User: My target is KAT8 regulatory NSL complex subunit 2 from Cajanus cajan.

Target sequence: MRRFHNLKRLSKCYRHLYWALMEHFKTLYTHYSLNPFKLLTCAFLGCNFHPMPLTSFCHLHILSDSTQMLYKPCNYVIKGAQAGPITCGKPILRSTVPALCIAHSQKAQKHLTRALKRNSLNICSTKVKLWL

Starting nanobody: QVQLVESGGGLVQPGGSLRLSCAASGFPIEYAQINWYRQVPGQGLEWVTSIGAYDTEFYADSVKGRFTVSRDNPKSTVSLQMNSLKPEDTGVYYCMAIITYYDRTKHWGQGTQVTVSS

Modelled complex:
């Protein structure tokens, strides 16, 4: 009984904090949207895309912004020619795990699936030989 | 403006060590792939080592176990520790960065001379 009432009180407190945070975000976004000094194009040399909110860089060049904390590069290693390895580097959300873009995440899953099927077939073949 | 500056080259005896530095400016080094190449006299550029955005280290077979690459994000530097140096390691060492996925422009430093000789 007392433990249940404490959880309800804690839930109300978190809801109030959530709404307070949302009001602050709405205020910040409104001031950003009304800023007359907002860049019309991406700050990357030669880029004509519009900047993302709260940055001077577009979604293609967001990793050039040293102050942003939302994005990180795709860590997929593209096997290059004799000039050494190359990583993909496509911007992805920092929360993404594993640190792979959608295309390379699918490619890595296909490789894993093929490896598991190969191992399963090998195990099955081994069991048949053992019984025969 | 993107700029890379190598330093730490010099003359060293076989079996000796050197530590090269690549100082980067104009981009966040944390997210870049930084690469070391060398120009050996009479040959083209040879890839030596790379360090990726997540500190993944790559080494050419000729330098594995002897060279170590590392990154210091607060100082915006990449270091190459070269141990057990051989005369074959002589050359001009360059750092190179690829910064953005959508513009694969290679940004090169000016190079630093490493000479391994008795």

Where is the site?

Expert: It consists mostly of loops, around target F44, L60 to S66, P73 and A83 to P91, offering hydrophobic side chains and exposed backbone. All structures and binding effects here are computed, and none has been measured. Numbering is sequential along each chain and follows no antibody scheme.

User: What does Y101→K + D103→L do in the binder?

Expert: In CDR3, Y101 lies against target C88, G89 and K90, and D103 against F44. Predicted affinity decreases, so the start remains the working design. K101 shifts to target I78, I86 and C88, and L103 to H61. Losing the ring over G89 and K90 may be the cost.

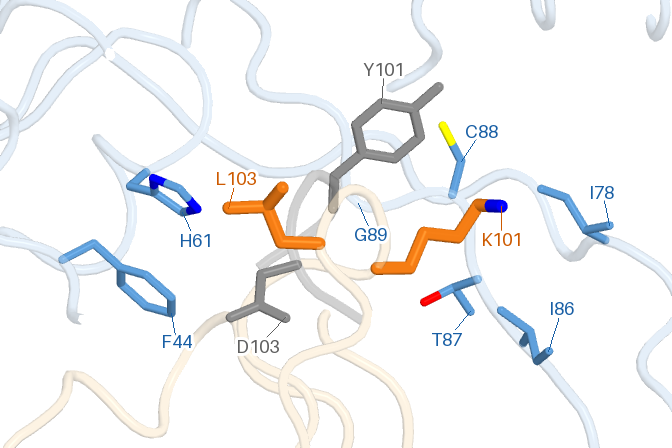
Y101→K + D103→L near target F44, H61, I86 and C88, with old side chains gray, new ones orange and target residues blue. Here and below, any dashes link polar atoms that lie close in one sampled model; the discussion ignores those that don't recur across predictions.

User: And E30→Y + S50→W?

Expert: E30 in CDR1 has no lasting contact, and S50 in CDR2 grazes target P85. The modelled interface deteriorates sharply. The binder cannot be placed reliably, so crowding by tryptophan is only a guess.

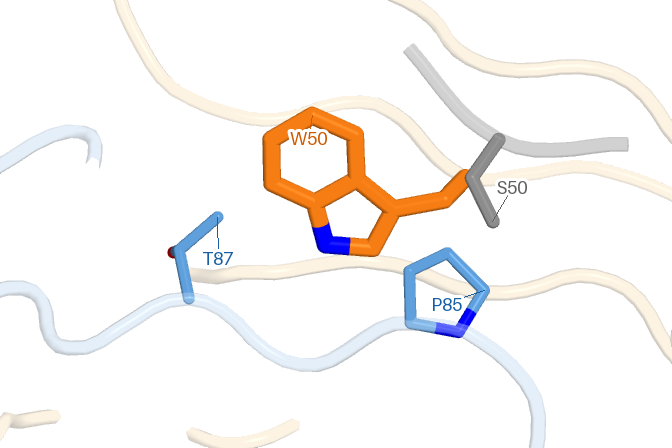
S50→W beside target P85 and T87.

User: What about E30→R + Y54→G?

Expert: E30 has no partner, while Y54 in CDR2 touches target K72, P73 and N75 and hydrogen-bonds to the P73 backbone. Predicted affinity increases, and this becomes the working design. R30 finds no steady partner and G54 makes little contact, but the backbone of binder A53 now bonds to target T87. Glycine may let the loop settle differently, though neither mutation is isolated.

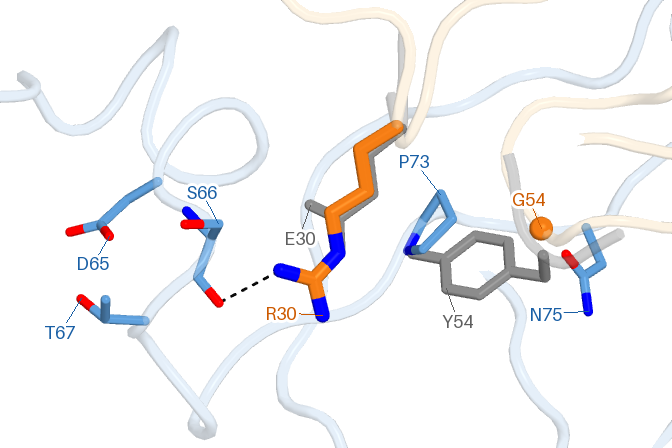
E30→R + Y54→G near target S66, P73 and N75, with the old binder laid onto the new pose.

User: How does Q33→Y + A53→Q fare?

Expert: Q33 in CDR1 hydrogen-bonds to target P85 and T87 and touches I86, while A53 meets P73 and bonds to T87. The pair is predicted to destabilize the complex greatly and is dropped. Y33 bonds to the target backbone at P85 and I86, and Q53 still reaches P73 and T87, so the contacts don't explain so large a loss.

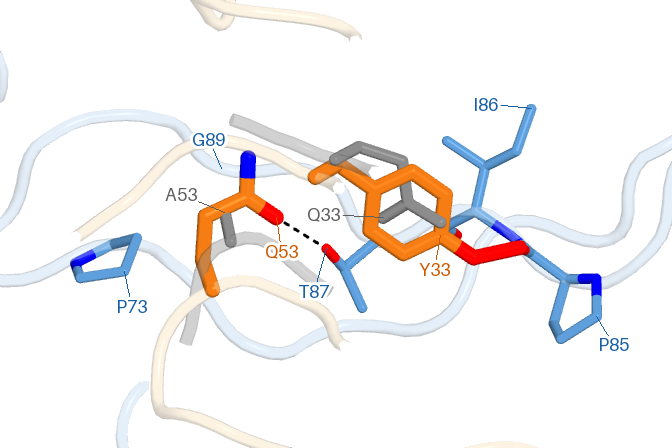
Q33→Y + A53→Q near target P73, P85, I86 and T87.

User: And P28→A + Y101→W?

Expert: P28 in CDR1 rests on target S64, and Y101 covers C88 to K90. The change is predicted to be neutral and is not kept. A28 loses its contact, while W101 spans target G89 to P91 and bonds to the L60 backbone. Another aromatic ring seems acceptable here, although gains and losses could be cancelling.

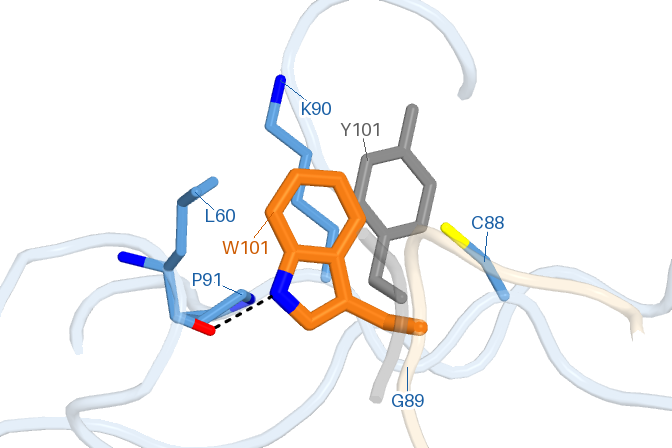
Y101→W with target L60 and C88 to P91.

User: What happens with T56→N + Y101→N?

Expert: T56 in CDR2 has no regular partner, and Y101 lies along target C88 to K90. Predicted affinity is lower, so the working design stands. N56 only brushes target N75 and T87. N101 bonds to the C88 backbone but leaves G89 and K90, suggesting that a hydrogen bond cannot replace the ring's coverage.

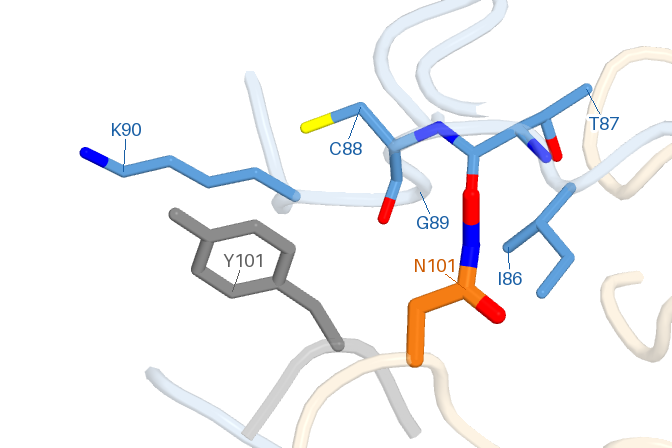
Y101→N beside target I86 to K90.

User: What about Y31→M + Y102→M?

Expert: Y31 in CDR1 touches target L63 and P73 and hydrogen-bonds to R94. Y102 in CDR3 contacts target L60 and P91. Predicted affinity is about unchanged, and both tyrosines stay. M31 meets target H61, L63 and S64, and M102 meets L60 and H61. Flexible, hydrophobic methionines may find enough new packing to compensate.

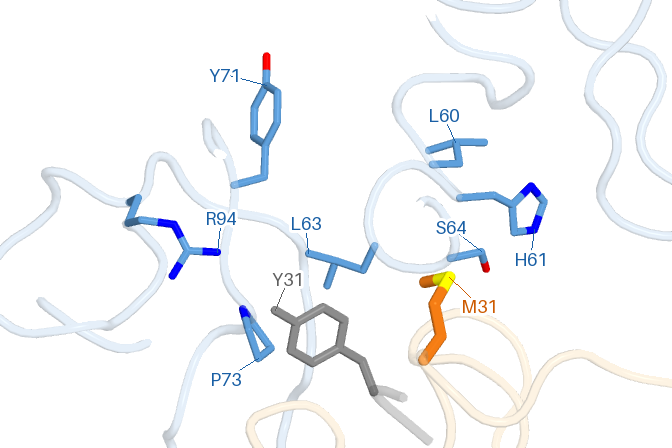
Y31→M among target H61, L63, S64, P73 and R94.

User: And Y101→L + Y102→V?

Expert: Together these tyrosines cover target L60 and C88 to P91. Replacing them is predicted to be deleterious, so they remain. L101 keeps target C88 and G89, and V102 keeps L60, but the K90 and P91 contacts vanish. Hydrophobicity without reach appears insufficient.

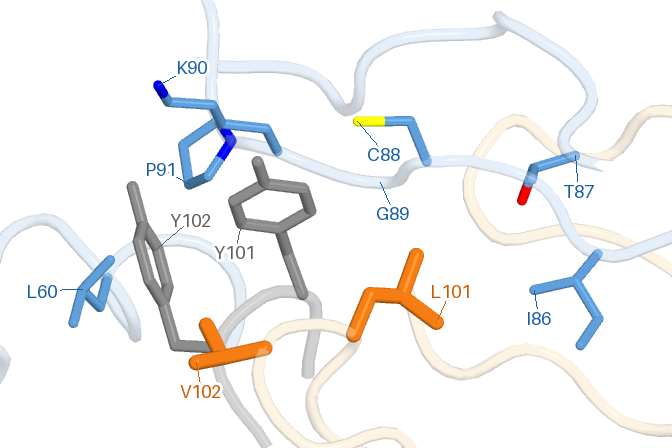
Y101→L + Y102→V near target L60 and C88 to P91.

User: How about S50→F + F58→N?

Expert: S50 skims target P85, and F58, also in CDR2, lies on V77, P85 and T87. The modelled interface deteriorates, and the design is set aside. F50 takes over that patch while N58 hardly reaches V77, and binder A53 loses its bond to target T87. The ring may fit less comfortably from position 50.

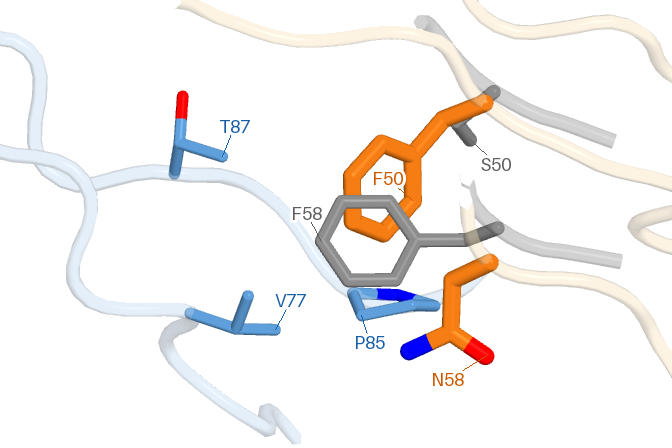
S50→F + F58→N with target V77, P85 and T87.

User: What does P28→T + E57→L do?

Expert: P28 sits against target S64, and E57 in CDR2 makes no consistent contact. The pair is predicted to stabilize the complex and joins the working design. T28 keeps the S64 contact and hydrogen-bonds to its backbone, while binder Q33 loses a bond to target T87. Threonine's hydroxyl plausibly helps, since proline has no donor, but L57 may contribute despite lacking a steady contact.

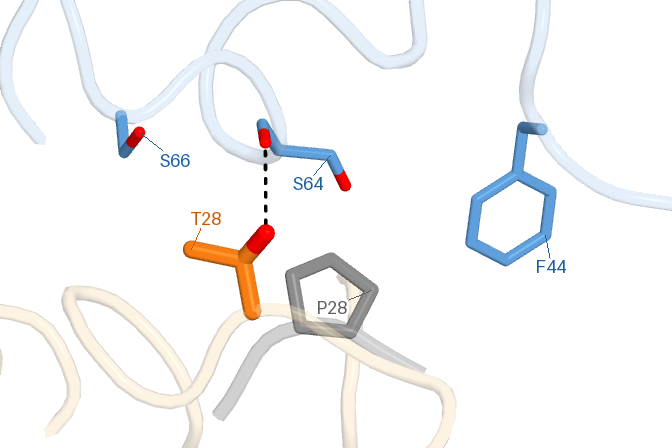
P28→T near target F44, S64 and S66.

User: And Y101→T + Y102→N?

Expert: Y101 covers target C88 to K90, and Y102 bridges L60 and P91. Predicted affinity decreases, so neither mutation is adopted. T101 retains target C88 and G89, and N102 retains L60. Again, the shorter side chains probably suffer from missing K90 and P91.

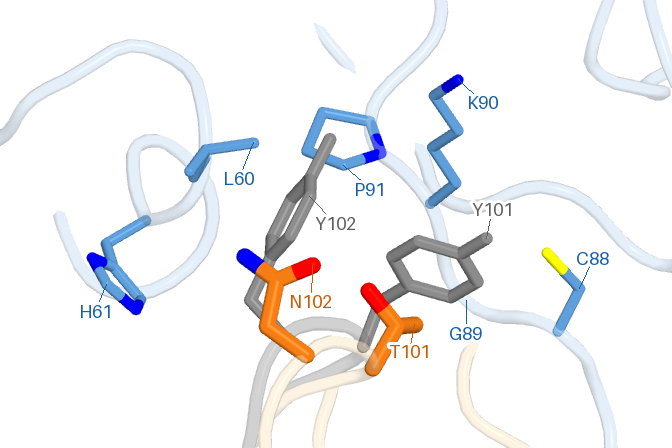
Y101→T + Y102→N near target L60, H61 and C88 to P91.

User: What about T28→F + Y31→I?

Expert: T28 bonds to target S64, and Y31 engages L63, P73 and R94. Predicted affinity is lower than for the working design, which stays. Both new residues contact target F44 and S64, with F28 also on F57 and I31 on L63. This packing apparently fails to repay the lost hydrogen bonds, including that from binder A53.

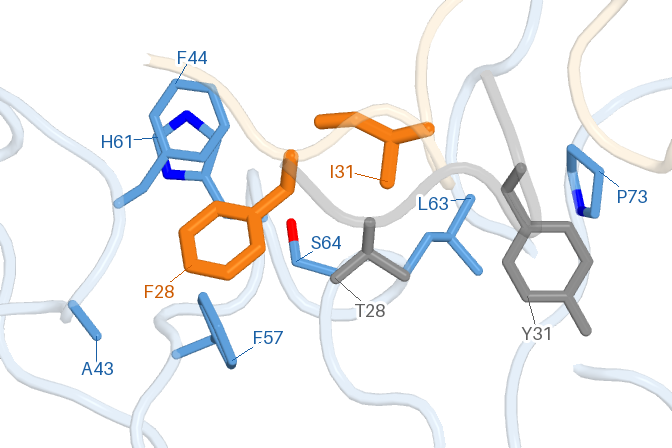
T28→F + Y31→I among target F44, F57, L63, S64 and P73.

User: How does G52→A + A53→G fare?

Expert: In CDR2, G52 just reaches target T87, while A53 touches P73 and bonds to T87. The swap is predicted to be neutral and is not carried forward. A52 now rests on T87, and G53 makes only faint contact. New bonds from binder Q33 and R104 to target T87 may offset the lost one.

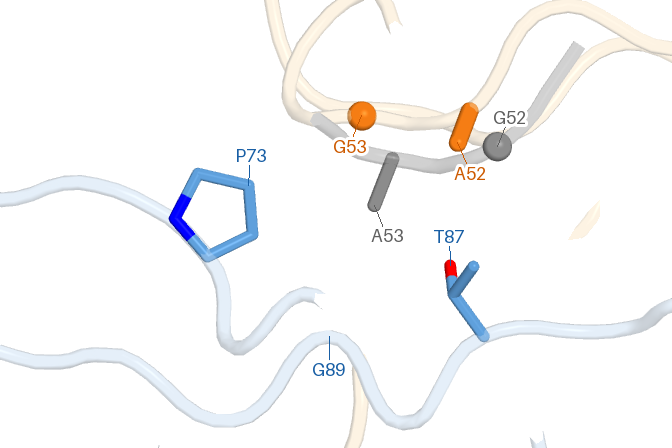
G52→A + A53→G beside target P73, T87 and G89.

User: And T28→F + G52→P?

Expert: T28 bonds to the target's S64 backbone, and G52 lightly touches T87. Predicted affinity decreases steeply, leaving the working design unchanged. F28 meets target F57 and S64, and P52 meets T87, but the hydrogen bonds from binder positions 28 and 53 disappear. Proline may distort CDR2 where alanine does not, though F28 could share the blame.

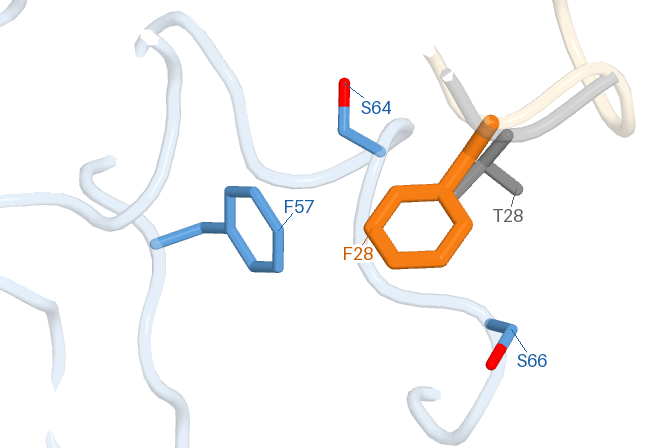
T28→F near target F57, S64 and S66.

User: What happens with Y31→D + N35→K?

Expert: Y31 contacts target L63, P73 and R94, while N35, also in CDR1, grazes A83, P85 and I86. This is predicted to be strongly deleterious and is discarded. D31 keeps target L63 and P73 without bonding to R94, and K35 bonds to the A83 backbone. The neutral M31 design also lacks the R94 bond, so partly burying new charges is a likelier cause.

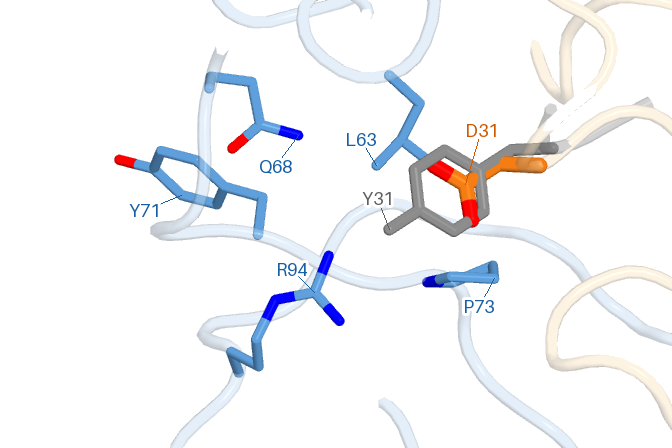
Y31→D among target L63, P73 and R94.

User: Which design is best overall?

Expert: The one carrying P28→T + E30→R + Y54→G + E57→L. Its predicted affinity is far higher than the start's, and its interface is modelled with moderate confidence.

Final sequence: QVQLVESGGGLVQPGGSLRLSCAASGFTIRYAQINWYRQVPGQGLEWVTSIGAGDTLFYADSVKGRFTVSRDNPKSTVSLQMNSLKPEDTGVYYCMAIITYYDRTKHWGQGTQVTVSS

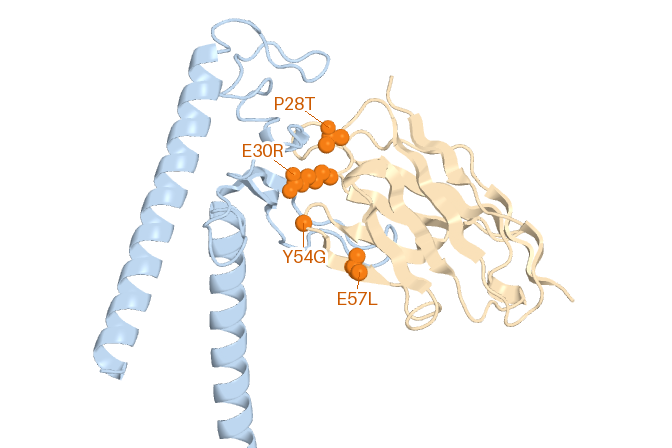
The whole final complex, with the target pale blue, the binder pale orange and side chains that differ from the start as orange spheres.

User: What does this target want from a binder?

Expert: The predictions favor broad, mostly aromatic packing: binder Y101 and Y102 over target L60 and C88 to P91, Y31 on L63 and P73, and W47 and F58 around P85. Tryptophan at 101 and methionine at 31 and 102 appear tolerated. The favored design also hydrogen-bonds to the target's backbone, from binder T28 to S64, Q33 to T87, Y37 to A83 and S50 to P85, and keeps binder positions 52 to 54 small.

Because the mutations come in pairs, individual blame is uncertain. Still, the predictions favor avoiding nonaromatic residues at binder position 101, short ones at 102, bulk at 28, 33, 50 and 53, proline at 52, charges at 31 and 35, and loss of the ring at 58.